# Fitting a nanobody to the charged helices of a tRNA-binding arm

A helical surface crowded with arginines and carboxylates poses an awkward chemical problem. A side chain reaching for an opposite charge may land beside a like one, and any charge it buries must be compensated for the water it loses. The target here, a bacterial protein containing a valyl-tRNA synthetase tRNA-binding arm domain, presents just such a surface.

Target sequence: MPTGSPKQKVEELLGRRDAIKGEIKRAQAEYEKFSAQNLSVEVREAKADIARLQQRLQQIETALAKLKKYW

Starting nanobody (VHH): EVQLLESGGGLVQPGGSLRLSCAASGRPISSYIMAWFRQAPGKERELVSEIKSSGRTYYADSVKGRFTISRDNSKNTLYLQMNSLKPEDTAVYYCNADSTTISPDDEYWGQGTLVTVSS

Here is the predicted structure of the unmutated complex.
Amino acid sequence: MPTGSPKQKVEELLGRRDAIKGEIKRAQAEYEKFSAQNLSVEVREAKADIARLQQRLQQIETALAKLKKYW
Amino acid sequence: EVQLLESGGGLVQPGGSLRLSCAASGRPISSYIMAWFRQAPGKERELVSEIKSSGRTYYADSVKGRFTISRDNSKNTLYLQMNSLKPEDTAVYYCNADSTTISPDDEYWGQGTLVTVSS
């Protein structure tokens, strides 16, 4: 993937944003499922996944905001 | 740094099978959450399957029972066995390696391999 042009960077970041949103939904569903089953290790792992993914999403949104004029 | 190279895509008839490979170099994939994503034209990229460093797996509902993710740490390679393929599985399939860190620089993507399931 070329990484030189701002428009190409925006397209890459939008694709990653979409993927992260899907991963968050999956991790939230896993959190609810594991909580209902009293699987404490799996609950802790799902919470860590959600936190990691939310921070990555925020970083991507920040990078997209800096590139807003090329959308 | 980690480089990912997908292979195994192609044209297959409905009901057929394909095995995708993702050869990694740089760092051991055993330290990463490894995943397959796919993107069909005009659609959002979606998570297909994931295998965590612990070995626990995830499958999207649309592929459960048909797809199997696996890895061979000695060959530093991730696999996706795709059986009972449907036209709806047509997409570019991407390999992804994601660490547990917060930095986006410790996440890697391959260039993708095209899977076409003819009707």

All structures and binding changes here are computed predictions, not measurements. Numbering is sequential along each chain rather than by an antibody scheme. Each variant is compared with the working design, the best so far.

## E50Y/E107K

This variant is predicted to bind worse than the start. It replaces two binder glutamates, in the binding loops CDR2 and CDR3. Neither design has a reliable bound structure, so contacts cannot explain the loss. The starting nanobody remains the working design.

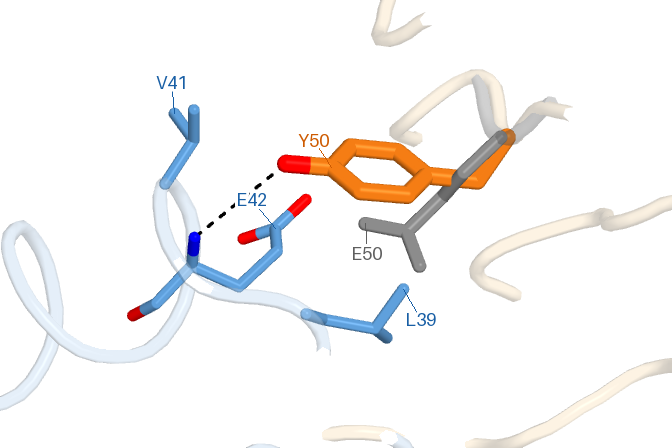
E50Y near target Leu39, Val41 and Glu42, with the old binder laid onto the new pose (old side chain gray, new orange, target residues blue). Each close-up shows one of several predicted models, with close polar atoms joined by dashes; the text goes by what most predictions agree on, which may be fewer bonds.

## T100G

Against the working design, T100G likely wins on predicted binding. The nanobody now docks in a defined way, with the backbone of Gly100 in CDR3 hydrogen bonding to target Arg52. Glycine's small size and backbone freedom may let the loop settle against the helix. T100G is carried forward.

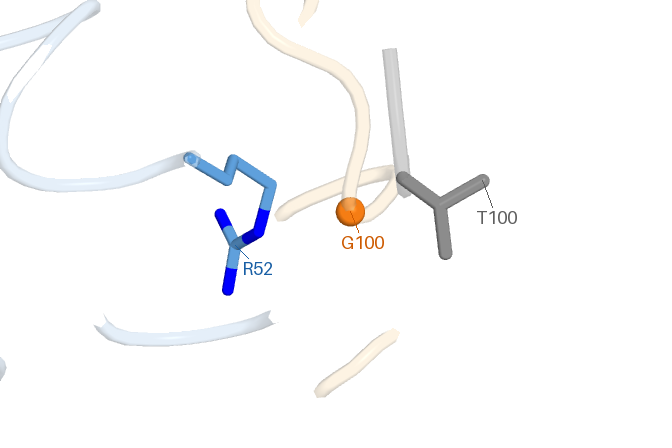
T100G beside target Arg52.

## G100L

The computed effect of G100L on binding is strongly unfavorable. Glycine's backbone bonds to target Arg52, whereas the leucine variant has no convincing placement at all. The loop may lack room for a side chain here. Gly100 stays.

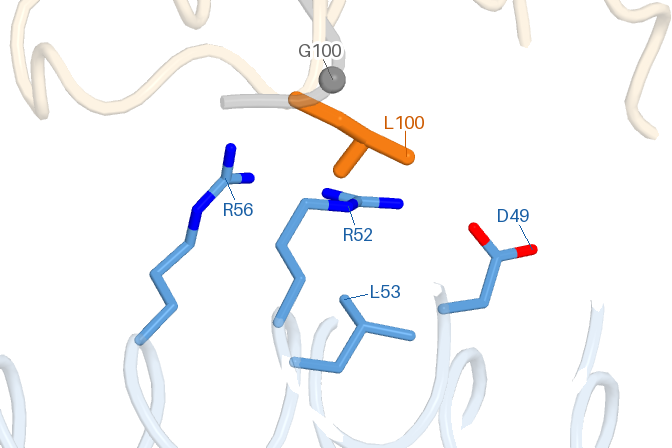
G100L laid onto the earlier pose, with target Asp49, Arg52, Leu53 and Arg56.

## K52S

K52S sharply decreases the binder's predicted affinity. Lys52 in CDR2 forms a salt bridge with target Asp49, despite lying near the positive target Arg26. Serine is short and neutral, and the docking becomes uncertain, suggesting that the bridge outweighs the repulsion. Lys52 stays.

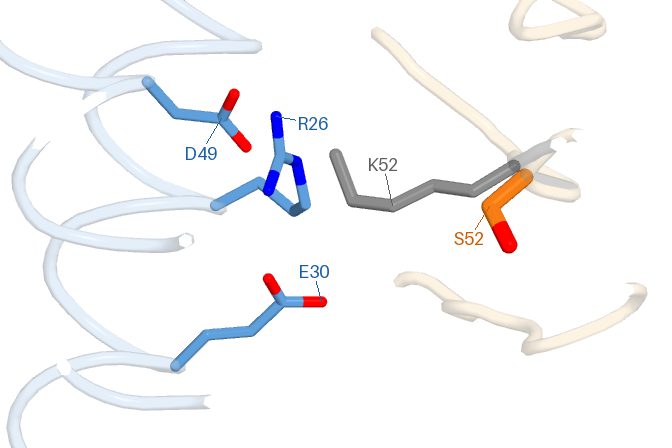
K52S laid onto the earlier pose, with target Arg26, Glu30 and Asp49.

## K52R/E107Q

Relative to the working design, modelled binding deteriorates badly, and no dependable complex emerges. Arginine preserves the charge that pairs with target Asp49, while glutamine removes the one through which binder Glu107 bridges target Arg16 and Arg56. Losing those bridges is a plausible cause, but this variant cannot separate the two substitutions. The pair is dropped.

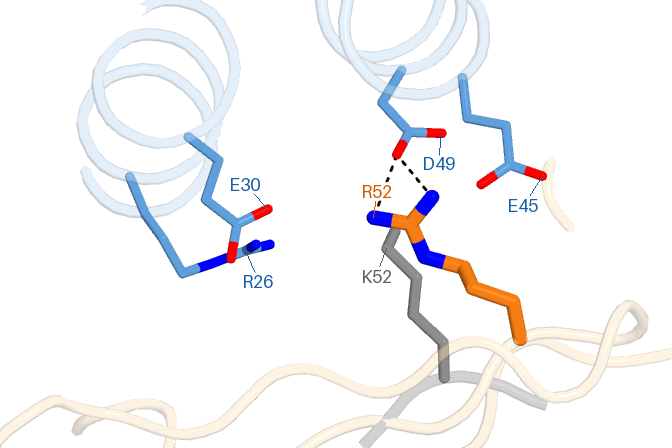
K52R with target Arg26, Glu30, Glu45 and Asp49.

## E50V

Predicted affinity is severely compromised by E50V. Binder Glu50 makes a salt bridge with target Arg26, close to target Glu23. Valine offers no charge to that arginine, which may explain why the nanobody can no longer be placed reliably. Glu50 stays.

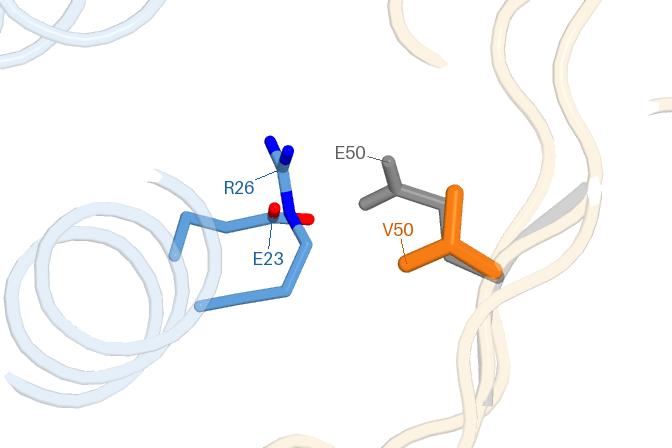
E50V laid onto the earlier pose, with target Glu23 and Arg26.

## P104I

The P104I variant is expected to bind better. Pro104 in CDR3 makes a backbone hydrogen bond to target Arg16 and rests against Gln59. Isoleucine keeps both, adds a backbone bond to Gln59, and reaches target Arg56 and Ile60. It plausibly benefits from a larger nonpolar surface and a backbone NH, which proline lacks.

Elsewhere, binder Arg45 meets target Gly15 and binder Ile102 gains a backbone bond to target Gln59, while binder Arg56 loses target Glu30 and Phe34. P104I is carried forward.

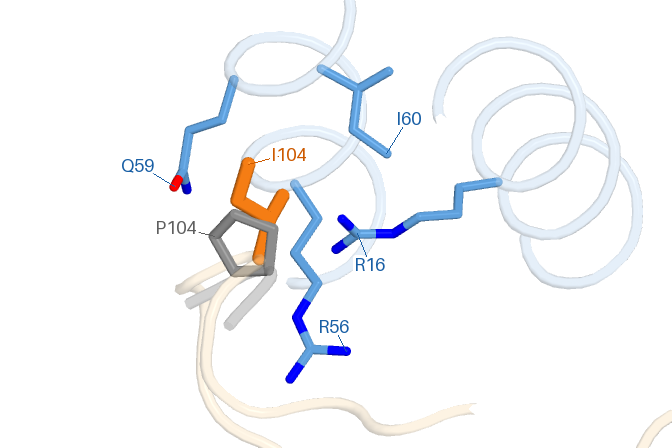
P104I with target Arg16, Arg56, Gln59 and Ile60.

## I104L

I104L likely ties with the working design on predicted binding. Leucine covers the same target residues and also leans on Arg16, though the backbone bond to Gln59 goes, as does binder Trp109's contact with Arg16. The exact branching seems unimportant. Ile104 stays.

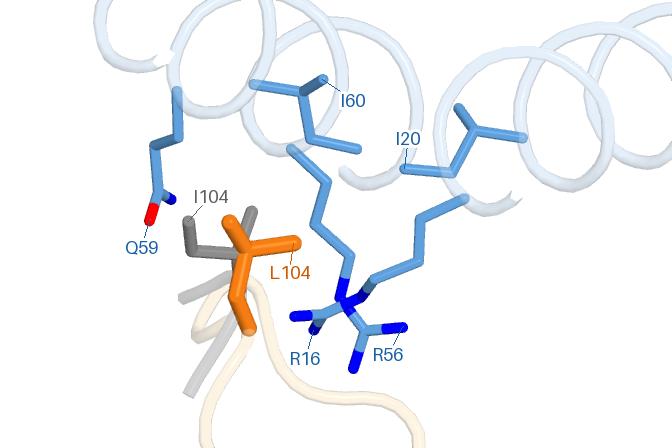
I104L with target Arg16, Ile20, Arg56, Gln59 and Ile60.

## G100T

Restoring threonine has an unfavorable effect on computed binding. It lies against target Arg52 instead of making glycine's backbone hydrogen bond, and binder Trp109 loses touch with target Arg16. Again the loop seems to fit best without a side chain here, so Gly100 stays.

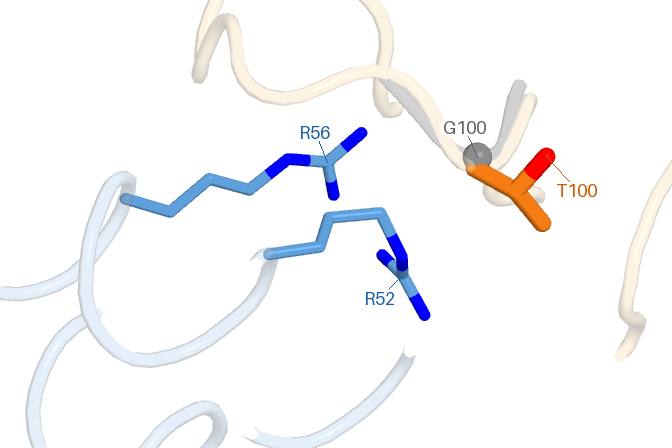
G100T with target Arg52 and Arg56.

## K52H/I102Y

Together, these substitutions decrease predicted affinity, and the nanobody docks differently. Binder His52 trades lysine's bridge to target Asp49 for a hydrogen bond and packing with target Arg56. Where binder Ile102 contacts target Arg52, Gln55 and Gln59, tyrosine lies against Leu13, Arg16, Arg56, Gln59 and Ile60. With the interface rearranged, neither substitution can be blamed alone. The pair is dropped.

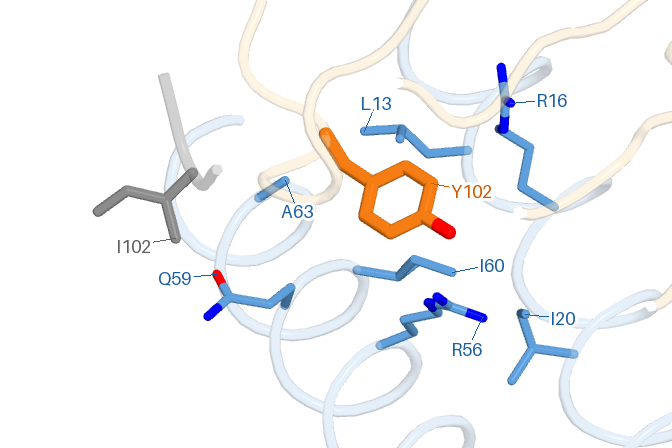
I102Y with the old binder laid onto the new pose, near target Leu13, Arg16, Arg56, Gln59 and Ile60.

## T101G/I102Y

Relative to the working design, predicted binding improves. Binder position 101 retains its backbone bond to target Arg56. Tyr102, like isoleucine, sits against target Arg52 and Gln55 and bonds to Gln59 through its backbone, while binder Gly100 loses its bond to Arg52.

These contacts do not explain the gain. A more flexible loop or a broad ring against arginine could each contribute. Both substitutions are carried forward.

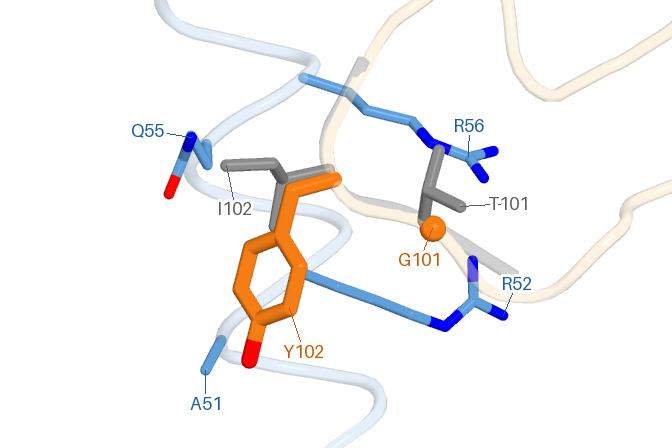
T101G/I102Y with target Ala51, Arg52, Gln55 and Arg56.

## I104P

Modelled affinity is compromised by the return to proline. It still touches target Gln59 and Ile60 and bonds to Arg16, but loses the backbone bond to Gln59 and the packing against target Arg56. Binder Arg45 also lets go of target Gly15 and Asp18. A restored bridge from binder Arg56 to target Glu30 apparently cannot compensate. Ile104 stays.

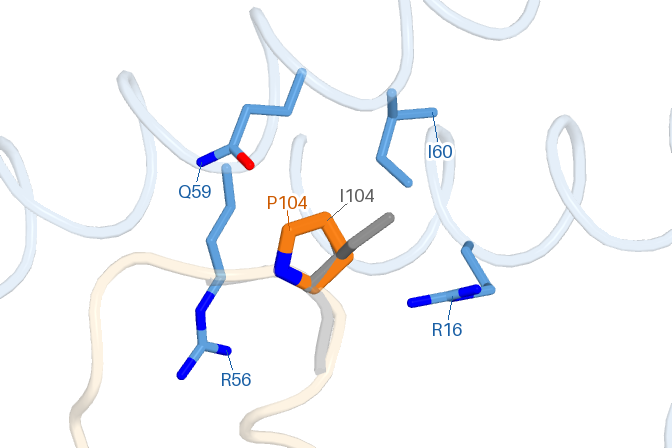
I104P with target Arg16, Arg56, Gln59 and Ile60.

## S103F

The S103F variant is predicted to bind worse. This CDR3 position keeps its backbone bond to target Arg56, and the ring adds contact with target Gln59, so the contacts leave the loss unexplained. Ser103 stays.

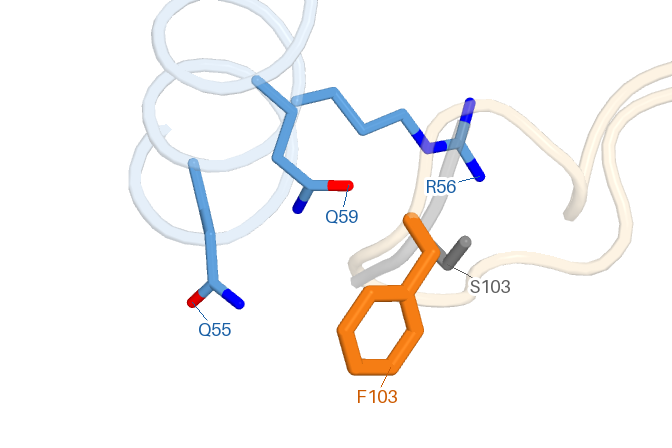
S103F with target Gln55, Arg56 and Gln59.

## A35M

Against the working design, A35M is a likely tie in computed binding. Ala35 in CDR1 only grazes target Glu23, whereas methionine presses against it. Binder Asp98 and Glu107 also end up near that glutamate, so repulsion may cancel the added packing. Ala35 stays.

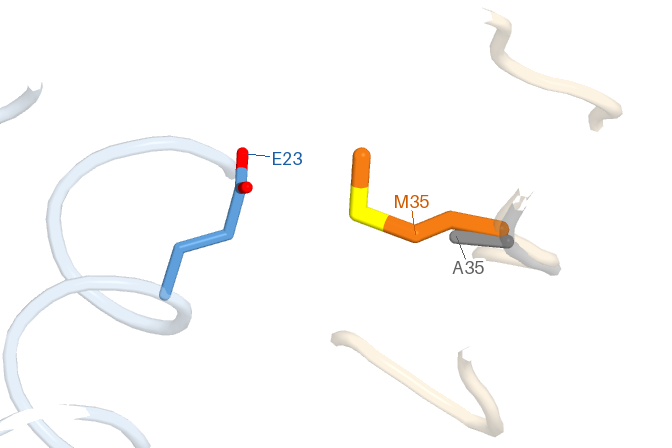
A35M beside target Glu23.

## K52R

On its own, K52R has a favorable effect on predicted binding. Arginine keeps the bridge to target Asp49 and adds one to Glu45, while binder Arg56 regains target Glu30. Spanning two carboxylates with one broad guanidinium group apparently outweighs the proximity of target Arg26 and Arg52.

This points to E107Q as the problem in K52R/E107Q, although CDR3 has since changed. K52R is carried forward.

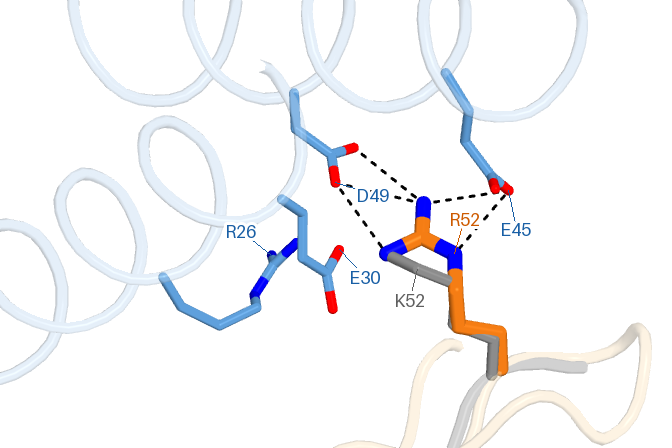
K52R among target Arg26, Glu30, Glu45 and Asp49.

## G100L

In the updated binder, G100L greatly decreases expected affinity. Gly100 now only brushes target Arg52 and Arg56. With leucine the nanobody shifts, the new residue skims target Leu13 and Arg16, and binder Ile104 loses its backbone bond to Arg16. Glycine stays, and its value probably lies more in loop shape than in direct contact.

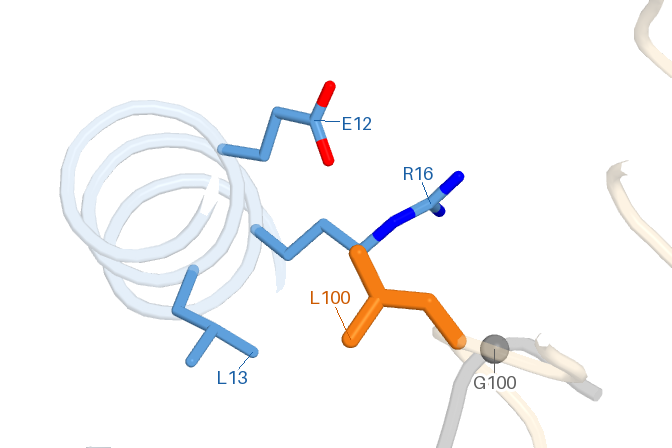
G100L with the old binder laid onto the new pose, near target Glu12, Leu13 and Arg16.

## R56M/Y58W

Relative to the working design, predicted binding deteriorates steeply. Binder Arg56 in CDR2 bridges target Glu30 and Glu45 and lies against Phe34, while methionine finds no lasting contact. Binder Arg52 also loses target Glu45. Binder Trp58 rests on target Arg26 as tyrosine does, so the lost arginine is the likelier cause, though it is not tested alone. Neither substitution is kept.

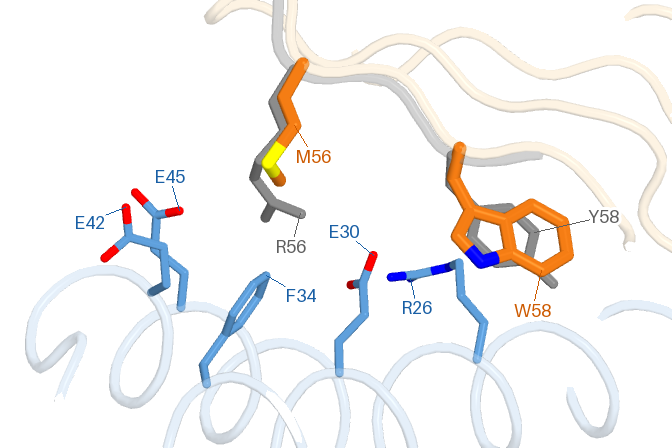
R56M/Y58W with target Arg26, Glu30, Phe34, Glu42 and Glu45.

## I104M

Computed affinity is essentially unaltered by I104M. Methionine preserves the backbone bonds to target Arg16 and Gln59 and the contact with Ile60, and packs against Gln59 in place of target Arg56. Another sizeable nonpolar side chain seems to serve equally well. Ile104 stays.

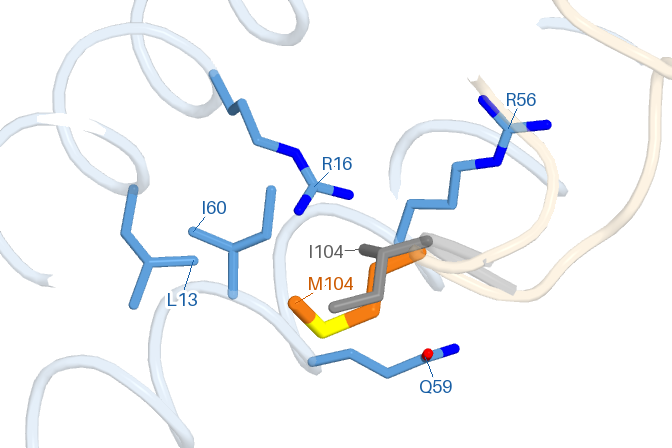
I104M with target Leu13, Arg16, Arg56, Gln59 and Ile60.

## The final design: K52R/T100G/T101G/I102Y/P104I

The best design overall has a confidently modelled interface and is predicted to bind far better than the start.

Final sequence: EVQLLESGGGLVQPGGSLRLSCAASGRPISSYIMAWFRQAPGKERELVSEIRSSGRTYYADSVKGRFTISRDNSKNTLYLQMNSLKPEDTAVYYCNADSGGYSIDDEYWGQGTLVTVSS

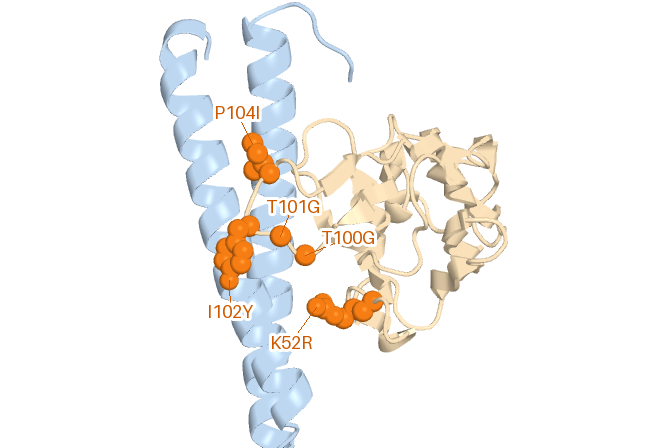
The final complex, with the target pale blue, the binder pale orange and side chains that differ from the start as orange spheres.

## What this target wants from a binder

The predictions favor matching charges patch by patch. In CDR2, that means arginines at 52 and 56 facing the target's Glu30, Glu45 and Asp49, and Glu50 facing target Arg26. In CDR3, Asp98 pairs with target Arg52 and Arg56, and Glu107 with target Arg16 and Arg56. Framework residues Phe37, Arg45, Leu47 and Trp109 add packing along the target's Gly15 to Arg26 stretch, though they, like Asp98, are untested by substitution.

For the rest of CDR3, the predictions favor a loop that can offer its backbone to the target's Arg16, Arg56 and Gln59. That calls for glycine at 100, Gly101 and Tyr102 as a pair, serine over phenylalanine at 103, and isoleucine, leucine or methionine at 104 against target Ile60.

The changes to avoid are threonine or leucine at binder position 100, proline at 104, and loss of the native charge at 50, 52, 56 or 107. Every variant that gives up one of those charges, alone or in a pair of substitutions, is predicted to bind worse, even where a like charge sits nearby.